Target, a cupin domain-containing protein from Pseudomonadota: MIIRQAQVPPHVNAKPGWGRVDTFRLSDAGALTQFGASLQVLSPGAKASIRHWHEHVDEFLFVVSGEVTVTENDGHHTLVPGDAACWPAGIANGHTVSNRSDAPCSYLIVGTRGLDQSGHYVADPDNPDATNGRADG

Starting binder, a 118-residue nanobody (VHH): EVQLVESGGGLVQPGGSLRLSCAASGYTVSDLNMGWYRQAPGKGREFVAAIDKSGSIYYADSVKGRFTISRDNSKNTVYLQMNSLRAEDTAVYYCAAYVTKRGGGIYWGQGTQVTVSS

Backbone model:
């Protein structure tokens, strides 16, 4: 089944303080059930999520355009098109994705799906609302 | 290169206690993201507990309140105190260290068997 990104309505999140994130749920449009695959487009200054990790979800990120900032336990990393990030299930490497540039960026995000997609929030100095805790996904 | 040596496994009755130790070399444990994982026969490896380099502590729901992870920087060692052990806790327990630096990865110990049987 061919999925045309321009024909997939984005889910738009534009909460104050978080910037704008457009999510194109390509795998859902293609009726895939064993993993999720979405294109995310981040406006300048946007944050994709609270910093987290998952017990039962492998996550994979692949940069499509622009500059993507990945924050992990060891700090901030700037990724460019063709770069990837891997987050194996059960590894407590708290991560989040943001756009710290002055232009839009985009990436493919893939996550495995199962009965338990919960994760853990990690305290984040760059996000005062983030505290350690259980995340439901 | 990080090297991890586990000890403290054994046979214990239900309701009993064990303390697992993971001695690290090649890196200081306070600079590592450390965790305990377990694998029962015929099952995949599952998360048990972690202490990250910032000192944040995480538990799987199945062990929360019974198991305690801790770090002793003077001995370069991470511990898992396991109390109120149940038959379903029977597994090989692995210590792991996660390093994100250049050429980093996950470093595993050899595992220690924990058997809970009456």
């Amino acid at each position: 089944m061919i999925i045309r990104q321009a024909q997939v309505p984005p889910h738009v999140n534009a909460k104050p303080g978080w910037g704008r994130v457009d999510t194109f749920r390509l795998s859902d449009a293609g009726a895939l059930t064993q993993f999720g695959a979405s294109l995310q487009v981040l406006s300048p200054g946007a944050k994709a999520s609270i910093r987290h990790w998952h017990e039962h979800v492998d996550e994979f990120l692949f940069v499509v355009s622009g500059e993507v900032t990945v924050t992990e336990n060891d700090g901030h990393h700037t990724l460019v098109p063709g770069d990837a990030a891997c987050w194996p299930a059960g590894i407590a490497n708290g991560h989040t994705v943001s756009n710290r540039s002055d232009a839009p960026c985009s990436y493919l995000i893939v996550g495995t799906r199962g009965l338990d997609q919960s994760g853990h929030y990690v305290a984040d100095p760059d996000n005062p609302d983030a505290t350690n805790g259980r995340a439901d996904g | 290169e990080v090297q991890l040596v586990e000890s403290g496994g054994g046979l214990v009755q239900p309701g009993g206690s064990l303390r697992l130790s993971c001695a690290a070399s090649g890196y200081t444990v306070s600079d590592l993201n450390m965790g305990w994982y377990r694998q029962a026969p015929g099952k995949g490896r599952e998360f048990v507990a972690a202490i990250d380099k910032s000192g944040s502590i995480y538990y799987a729901d199945s062990v929360k309140g019974r198991f305690t992870i801790s770090r002793d920087n003077s001995k370069n060692t991470v511990y898992l105190q396991m109390n109120s052990l149940r038959a379903e806790d029977t597994a090989v327990y692995y210590c792991a260290a996660y390093v994100t630096k250049r050429g980093g990865g996950i470093y595993w110990g050899q595992g220690t068997q924990v058997t809970v049987s009456s």

The site spanned strands and loops of the target. The nanobody's CDR3 and framework met a loop carrying Pro88, Gly90, Ile91, Ala92 and Asn93. The CDRs also reached the polar target pair Asn73 and Asp74, while CDR2 and nearby framework residues contacted the target's Trp53, His120, Asn132 and Arg134.

All structures and binding effects were computed, and none was measured experimentally. Residues were numbered sequentially along each chain, not by an antibody scheme. Each swap was made in the best nanobody so far, the working design, and carried forward only if it improved predicted binding.

## Design 1: Y98K

Y98K replaced a CDR3 tyrosine that lay against target Ile91 and Asn93 and hydrogen-bonded to the latter. The swap was predicted to compromise affinity and was dropped. The variant could not be placed reliably, perhaps because a flexible, charged lysine covered Ile91 less well than a ring.

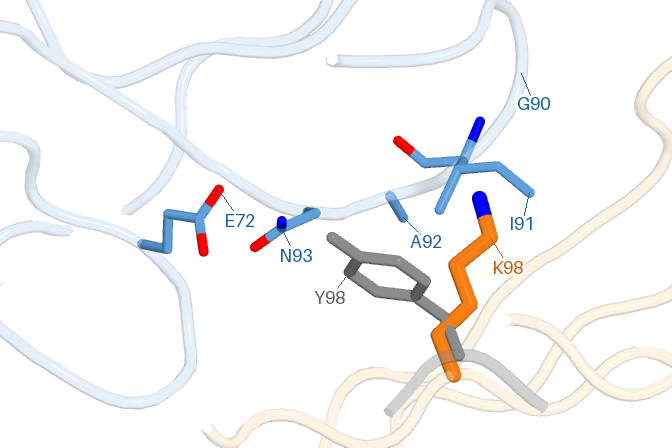
Y98K overlaid on the earlier pose, with the old side chain gray, the new one orange, and target Glu72, Gly90, Ile91, Ala92 and Asn93 blue. Here and below, any dashes link polar atoms that lie close in one sampled model; a bond that most other predictions lack is treated as absent in the text.

## Design 2: N33I

In CDR1, N33I removed an asparagine that touched and hydrogen-bonded to target Asn73. This helped predicted binding, and the variant became the working design. Ile33 packed against target Asn73, Ala92 and Asn93, while binder Asp52 and the Lys53 backbone gained hydrogen bonds to Asn73. Broader nonpolar packing, together with these bonds, probably outweighed the bond given up.

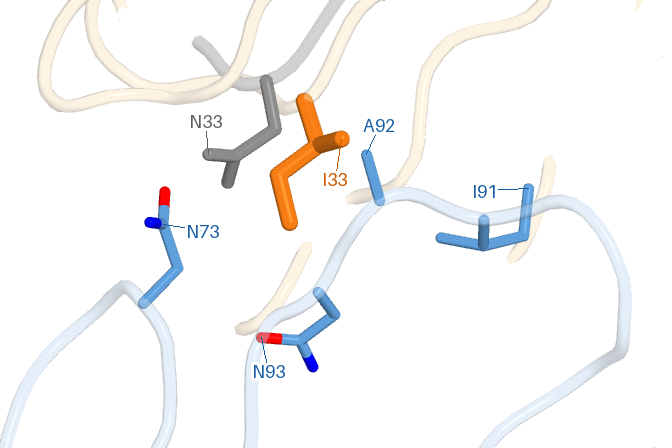
N33I with target Asn73, Ile91, Ala92 and Asn93.

## Design 3: I106Y

I106Y enlarged a CDR3 residue that rested on target Pro88 and Ile91. Computed affinity declined steeply from that of the working design. No dependable binding arrangement emerged, and the ring may have been too bulky for this patch.

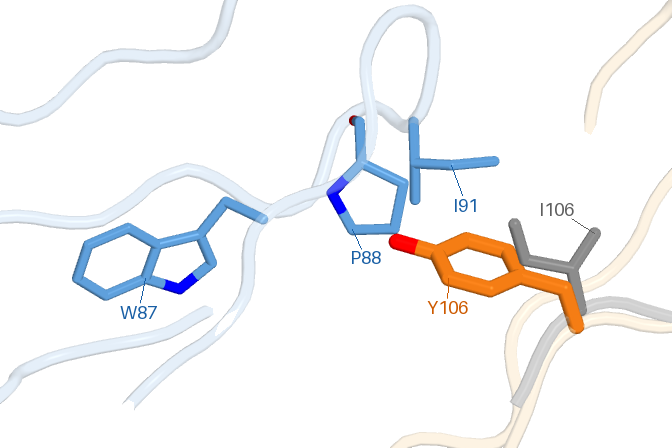
I106Y overlaid on the earlier pose, with target Trp87, Pro88 and Ile91.

## Design 4: I106E

I106E substituted an acid for the same isoleucine, next to target Pro88 and Ile91. The swap severely compromised predicted affinity. The complex was uncertain, but pressing a carboxylate against two nonpolar side chains would likely strip it of water without supplying a partner.

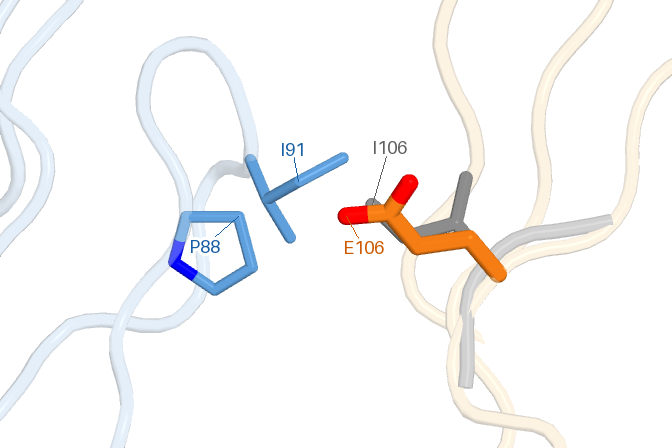
I106E overlaid on the earlier pose, with target Pro88 and Ile91.

## Design 5: I33T

I33T put threonine where binder Ile33 touched target Asn73, Ala92 and Asn93. It hurt modelled binding badly and left the new contacts unresolved. Threonine kept the branched shape but was smaller and more polar, suggesting that nonpolar bulk mattered here.

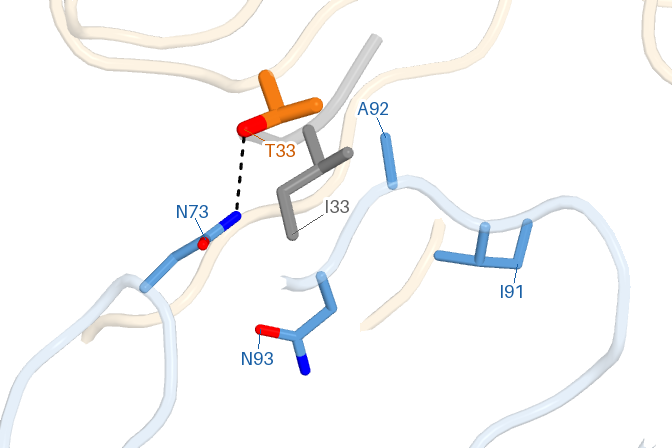
I33T with target Asn73, Ile91, Ala92 and Asn93.

## Design 6: K53R

K53R exchanged a CDR2 lysine that lay against target Asn73 and hydrogen-bonded to it through the backbone. Predicted affinity showed essentially no departure from the working design, so lysine stayed. Arg53 preserved both interactions and also touched target Asp74. With the charge and backbone bond unchanged, the extra contact apparently added little.

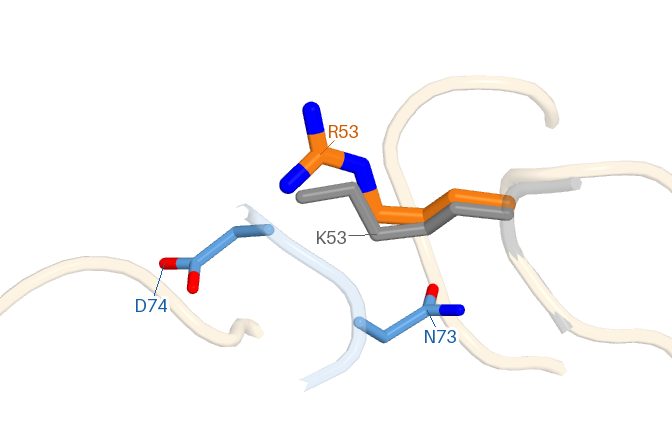
K53R with target Asn73 and Asp74.

## Design 7: I106V

I106V trimmed one carbon from the side chain contacting target Pro88 and Ile91. The swap was predicted to weaken affinity. Val106 still reached Ile91 but lost Pro88, suggesting that isoleucine's length was needed to span both. Binder Asp52 and the Lys53 backbone also lost their hydrogen bonds to target Asn73.

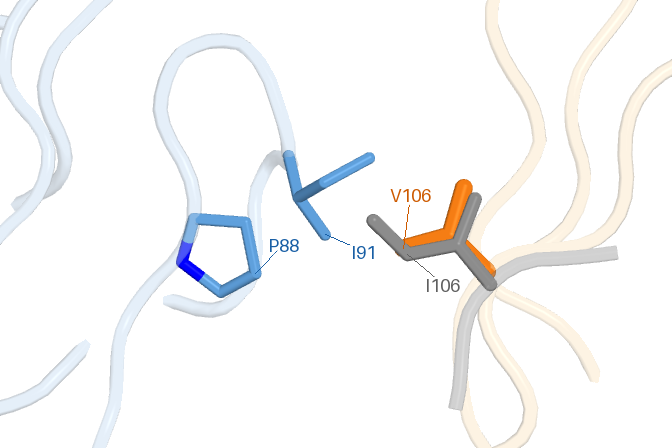
I106V with target Pro88 and Ile91.

## Design 8: Y58R

Y58R altered a CDR2 tyrosine nestled among target Trp53, Ala92, His120 and Val122. Predicted binding suffered greatly. The model gave no trustworthy placement, and a flexible, charged arginine was probably a poor match for this aromatic and aliphatic surface.

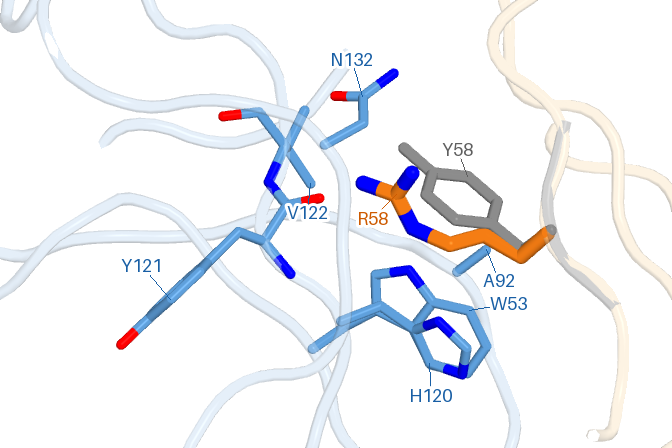
Y58R overlaid on the earlier pose, with target Trp53, Ala92, His120, Tyr121, Val122 and Asn132.

## Design 9: A50W

A50W introduced a large ring at a CDR2 alanine that only grazed target Ala92. Computed affinity fell far below that of the working design. No clear complex formed in the model, possibly because tryptophan needed more room than the interface offered.

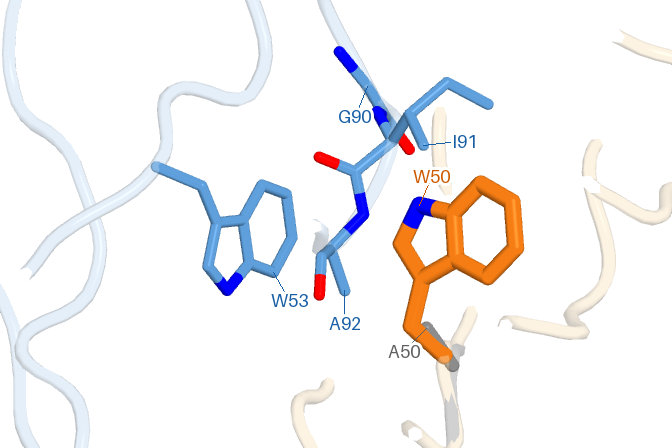
A50W overlaid on the earlier pose, with target Trp53, Gly90, Ile91 and Ala92.

## Design 10: Y98V

Y98V replaced the CDR3 tyrosine, which by then touched target Pro88, Ile91 and Asn93. The swap sharply reduced predicted affinity. Its contacts could not be assigned with confidence, but valine, although nonpolar, was probably too short to cover the same stretch of loop.

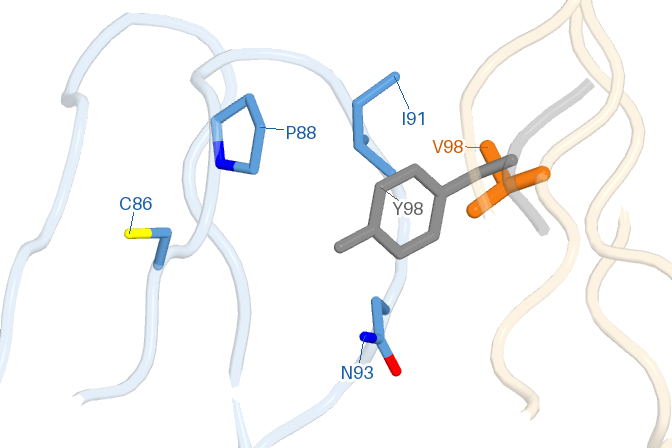
Y98V with target Cys86, Pro88, Ile91 and Asn93.

## Design 11: Y58L

Y58L offered leucine in place of the ring contacting target Trp53, Ala92, His120 and Val122. It did considerable harm to modelled binding, and the binder's position became uncertain. Hydrophobicity alone seemed insufficient, pointing to a role for tyrosine's flat shape or reach.

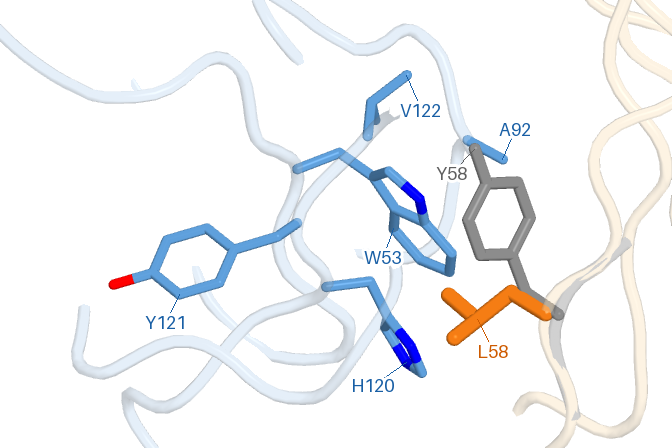
Y58L overlaid on the earlier pose, with target Trp53, Ala92, His120, Tyr121 and Val122.

## Design 12: K53E

K53E reversed the charge of the lysine that touched target Asn73 and bonded to it through the backbone. Predicted affinity improved on the working design, and the swap was carried forward with N33I.

Glu53 stayed against Asn73 and now hydrogen-bonded to it through its side chain. A carboxylate can accept a bond from an asparagine amide, unlike the side chains of lysine and arginine, which may explain the gain. Other contacts shifted too: binder Phe47 gained packing against target Gly90, while Ile33 and Asp52 lost contact with Asn73.

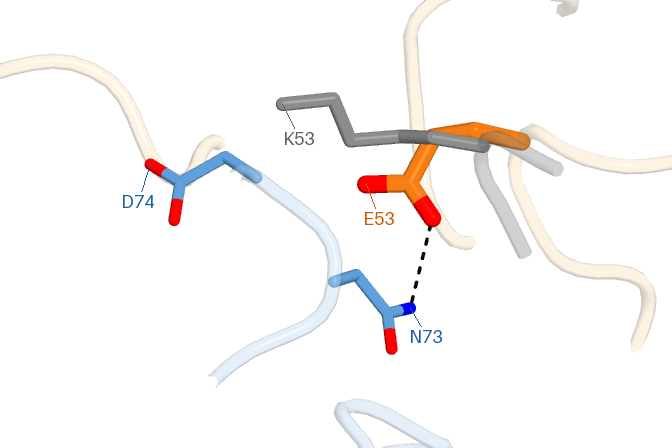
K53E with target Asn73 and Asp74.

## Design 13: Y58V

Y58V shortened the tyrosine that, in the new working design, met target Trp53, Ala92 and His120. The swap was predicted to compromise affinity heavily. No reliable geometry was obtained, and a small branched side chain presumably could not bridge the two target rings.

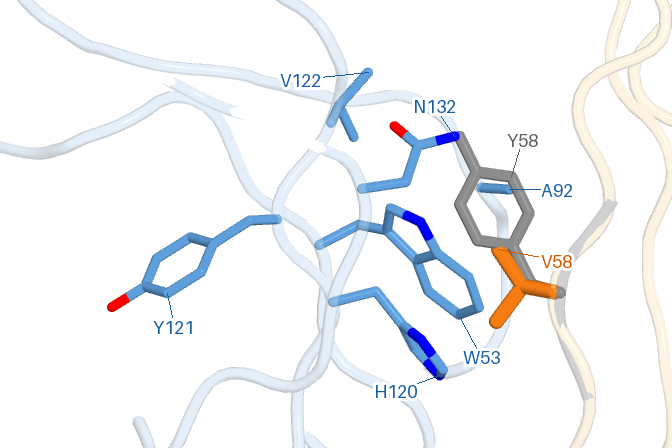
Y58V overlaid on the earlier pose, with target Trp53, Ala92, His120, Tyr121, Val122 and Asn132.

## Design 14: A50M

A50M placed a long, flexible side chain where alanine brushed target Ala92. It hurt predicted binding severely, leaving the interface poorly defined. Together with the tryptophan result, this suggested that alanine's light contact did not signal a cavity to fill.

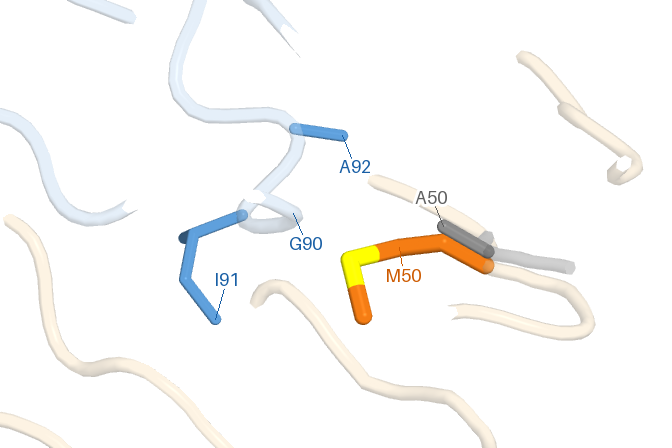
A50M with target Gly90, Ile91 and Ala92.

## Design 15: I33T

I33T was repeated with Glu53 present and Ile33 now resting on target Ile91, Ala92 and Asn93. Computed affinity again dropped far below the working design's, with no convincing bound arrangement. Isoleucine's value therefore seemed to lie in packing against this loop, since it persisted without the Asn73 contact.

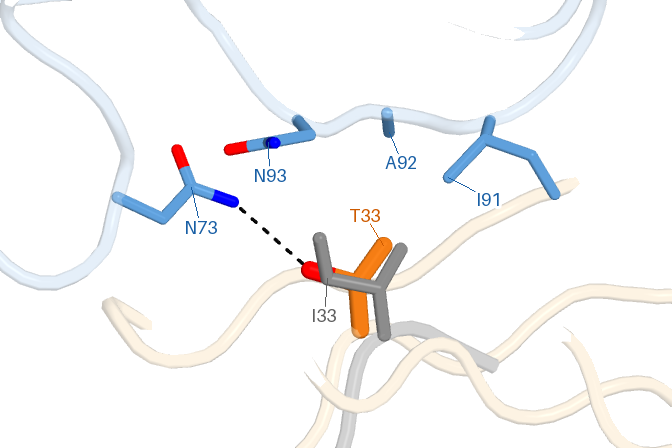
I33T with target Asn73, Ile91, Ala92 and Asn93.

## Design 16: Y98S

Y98S kept a hydroxyl but removed the ring lying across target Pro88, Ile91 and Asn93. The swap greatly weakened predicted affinity. Although the new contacts were indeterminate, the result agreed with those for lysine and valine in suggesting a need for the ring's broad surface.

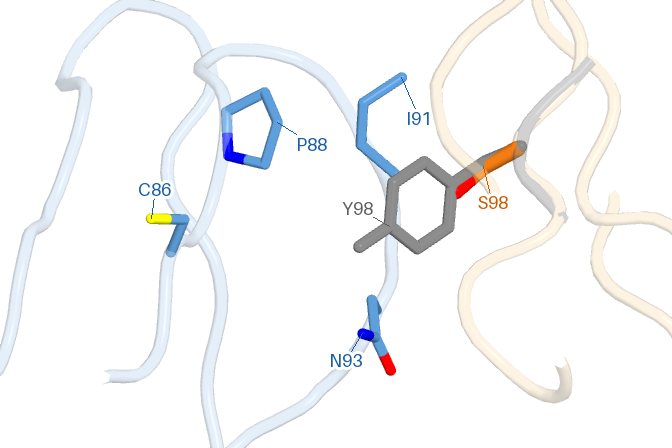
Y98S overlaid on the earlier pose, with target Cys86, Pro88, Ile91 and Asn93.

## Design 17: Y58G

Y58G removed the whole side chain facing target Trp53, Ala92 and His120. Modelled binding was badly impaired, and the binder could not be positioned securely. Lost packing was the likely cause, perhaps compounded by a more flexible backbone.

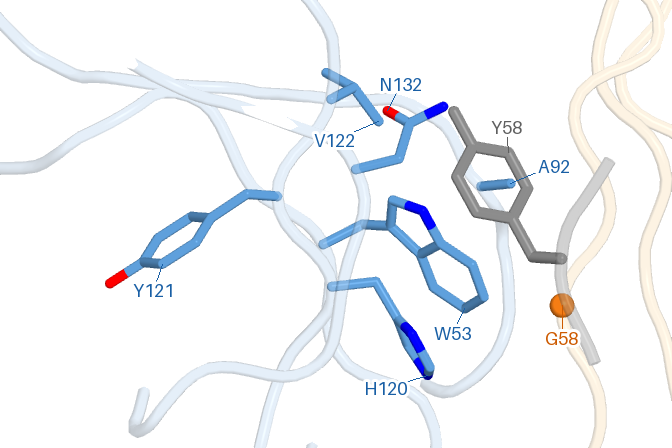
Y58G with target Trp53, Ala92, His120, Tyr121, Val122 and Asn132.

## Design 18: T100N

T100N changed a CDR3 threonine in marginal contact with target Asp74 and Asn93. Predicted affinity rose above that of the working design, and the swap was kept. Asn100 hydrogen-bonded to target Glu72. Its longer amide side chain probably brought a donor within reach of that carboxylate.

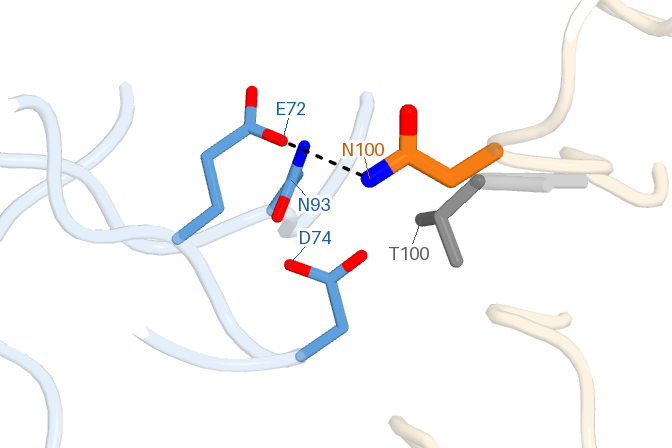
T100N with target Glu72, Asp74 and Asn93.

## Final design

The best design combined N33I, K53E and T100N. It was predicted to bind far better than the starting nanobody, with moderate confidence in the modelled interface.

Final sequence: EVQLVESGGGLVQPGGSLRLSCAASGYTVSDLIMGWYRQAPGKGREFVAAIDESGSIYYADSVKGRFTISRDNSKNTVYLQMNSLRAEDTAVYYCAAYVNKRGGGIYWGQGTQVTVSS

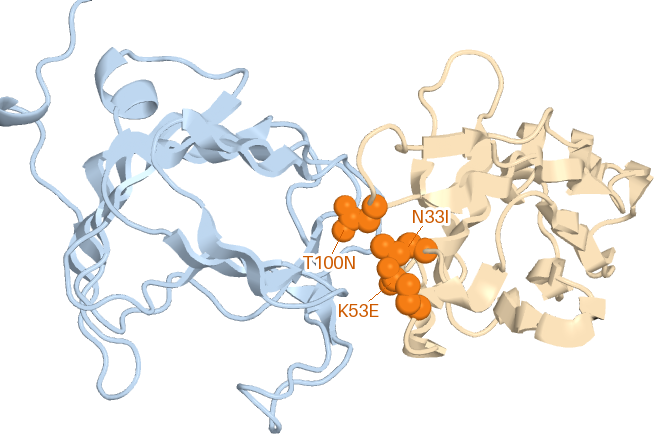
The final complex, with the target pale blue, the binder pale orange, and side chains differing from the start as orange spheres.

## What the target favored

The predictions favored closely fitted nonpolar packing on the target loop from Pro88 to Asn93. The binder supplied it with isoleucine at 33, a broad tyrosine ring at 98, and isoleucine at 106 spanning target Pro88 and Ile91. Tyrosine was also preferred at binder position 58, against target Trp53, Ala92 and His120. Other aromatic residues were not tried at 58 or 98.

On the polar side, the predictions favored side chains with a specific hydrogen-bond partner: an acceptor at binder position 53 (glutamate) for target Asn73, and a donor at 100 (asparagine) for target Glu72. In the binder framework, Tyr37 bonded to the target's Gly90 backbone, Phe47 lay against its Trp53 and Glu55, and Asp61 formed a salt bridge with its Arg134, though no swap tested these positions.

The changes to avoid, according to the predictions, were removing the ring at binder position 58 or 98, placing a small polar residue at 33, replacing Ala50 with a large side chain, and making Ile106 shorter, aromatic or acidic.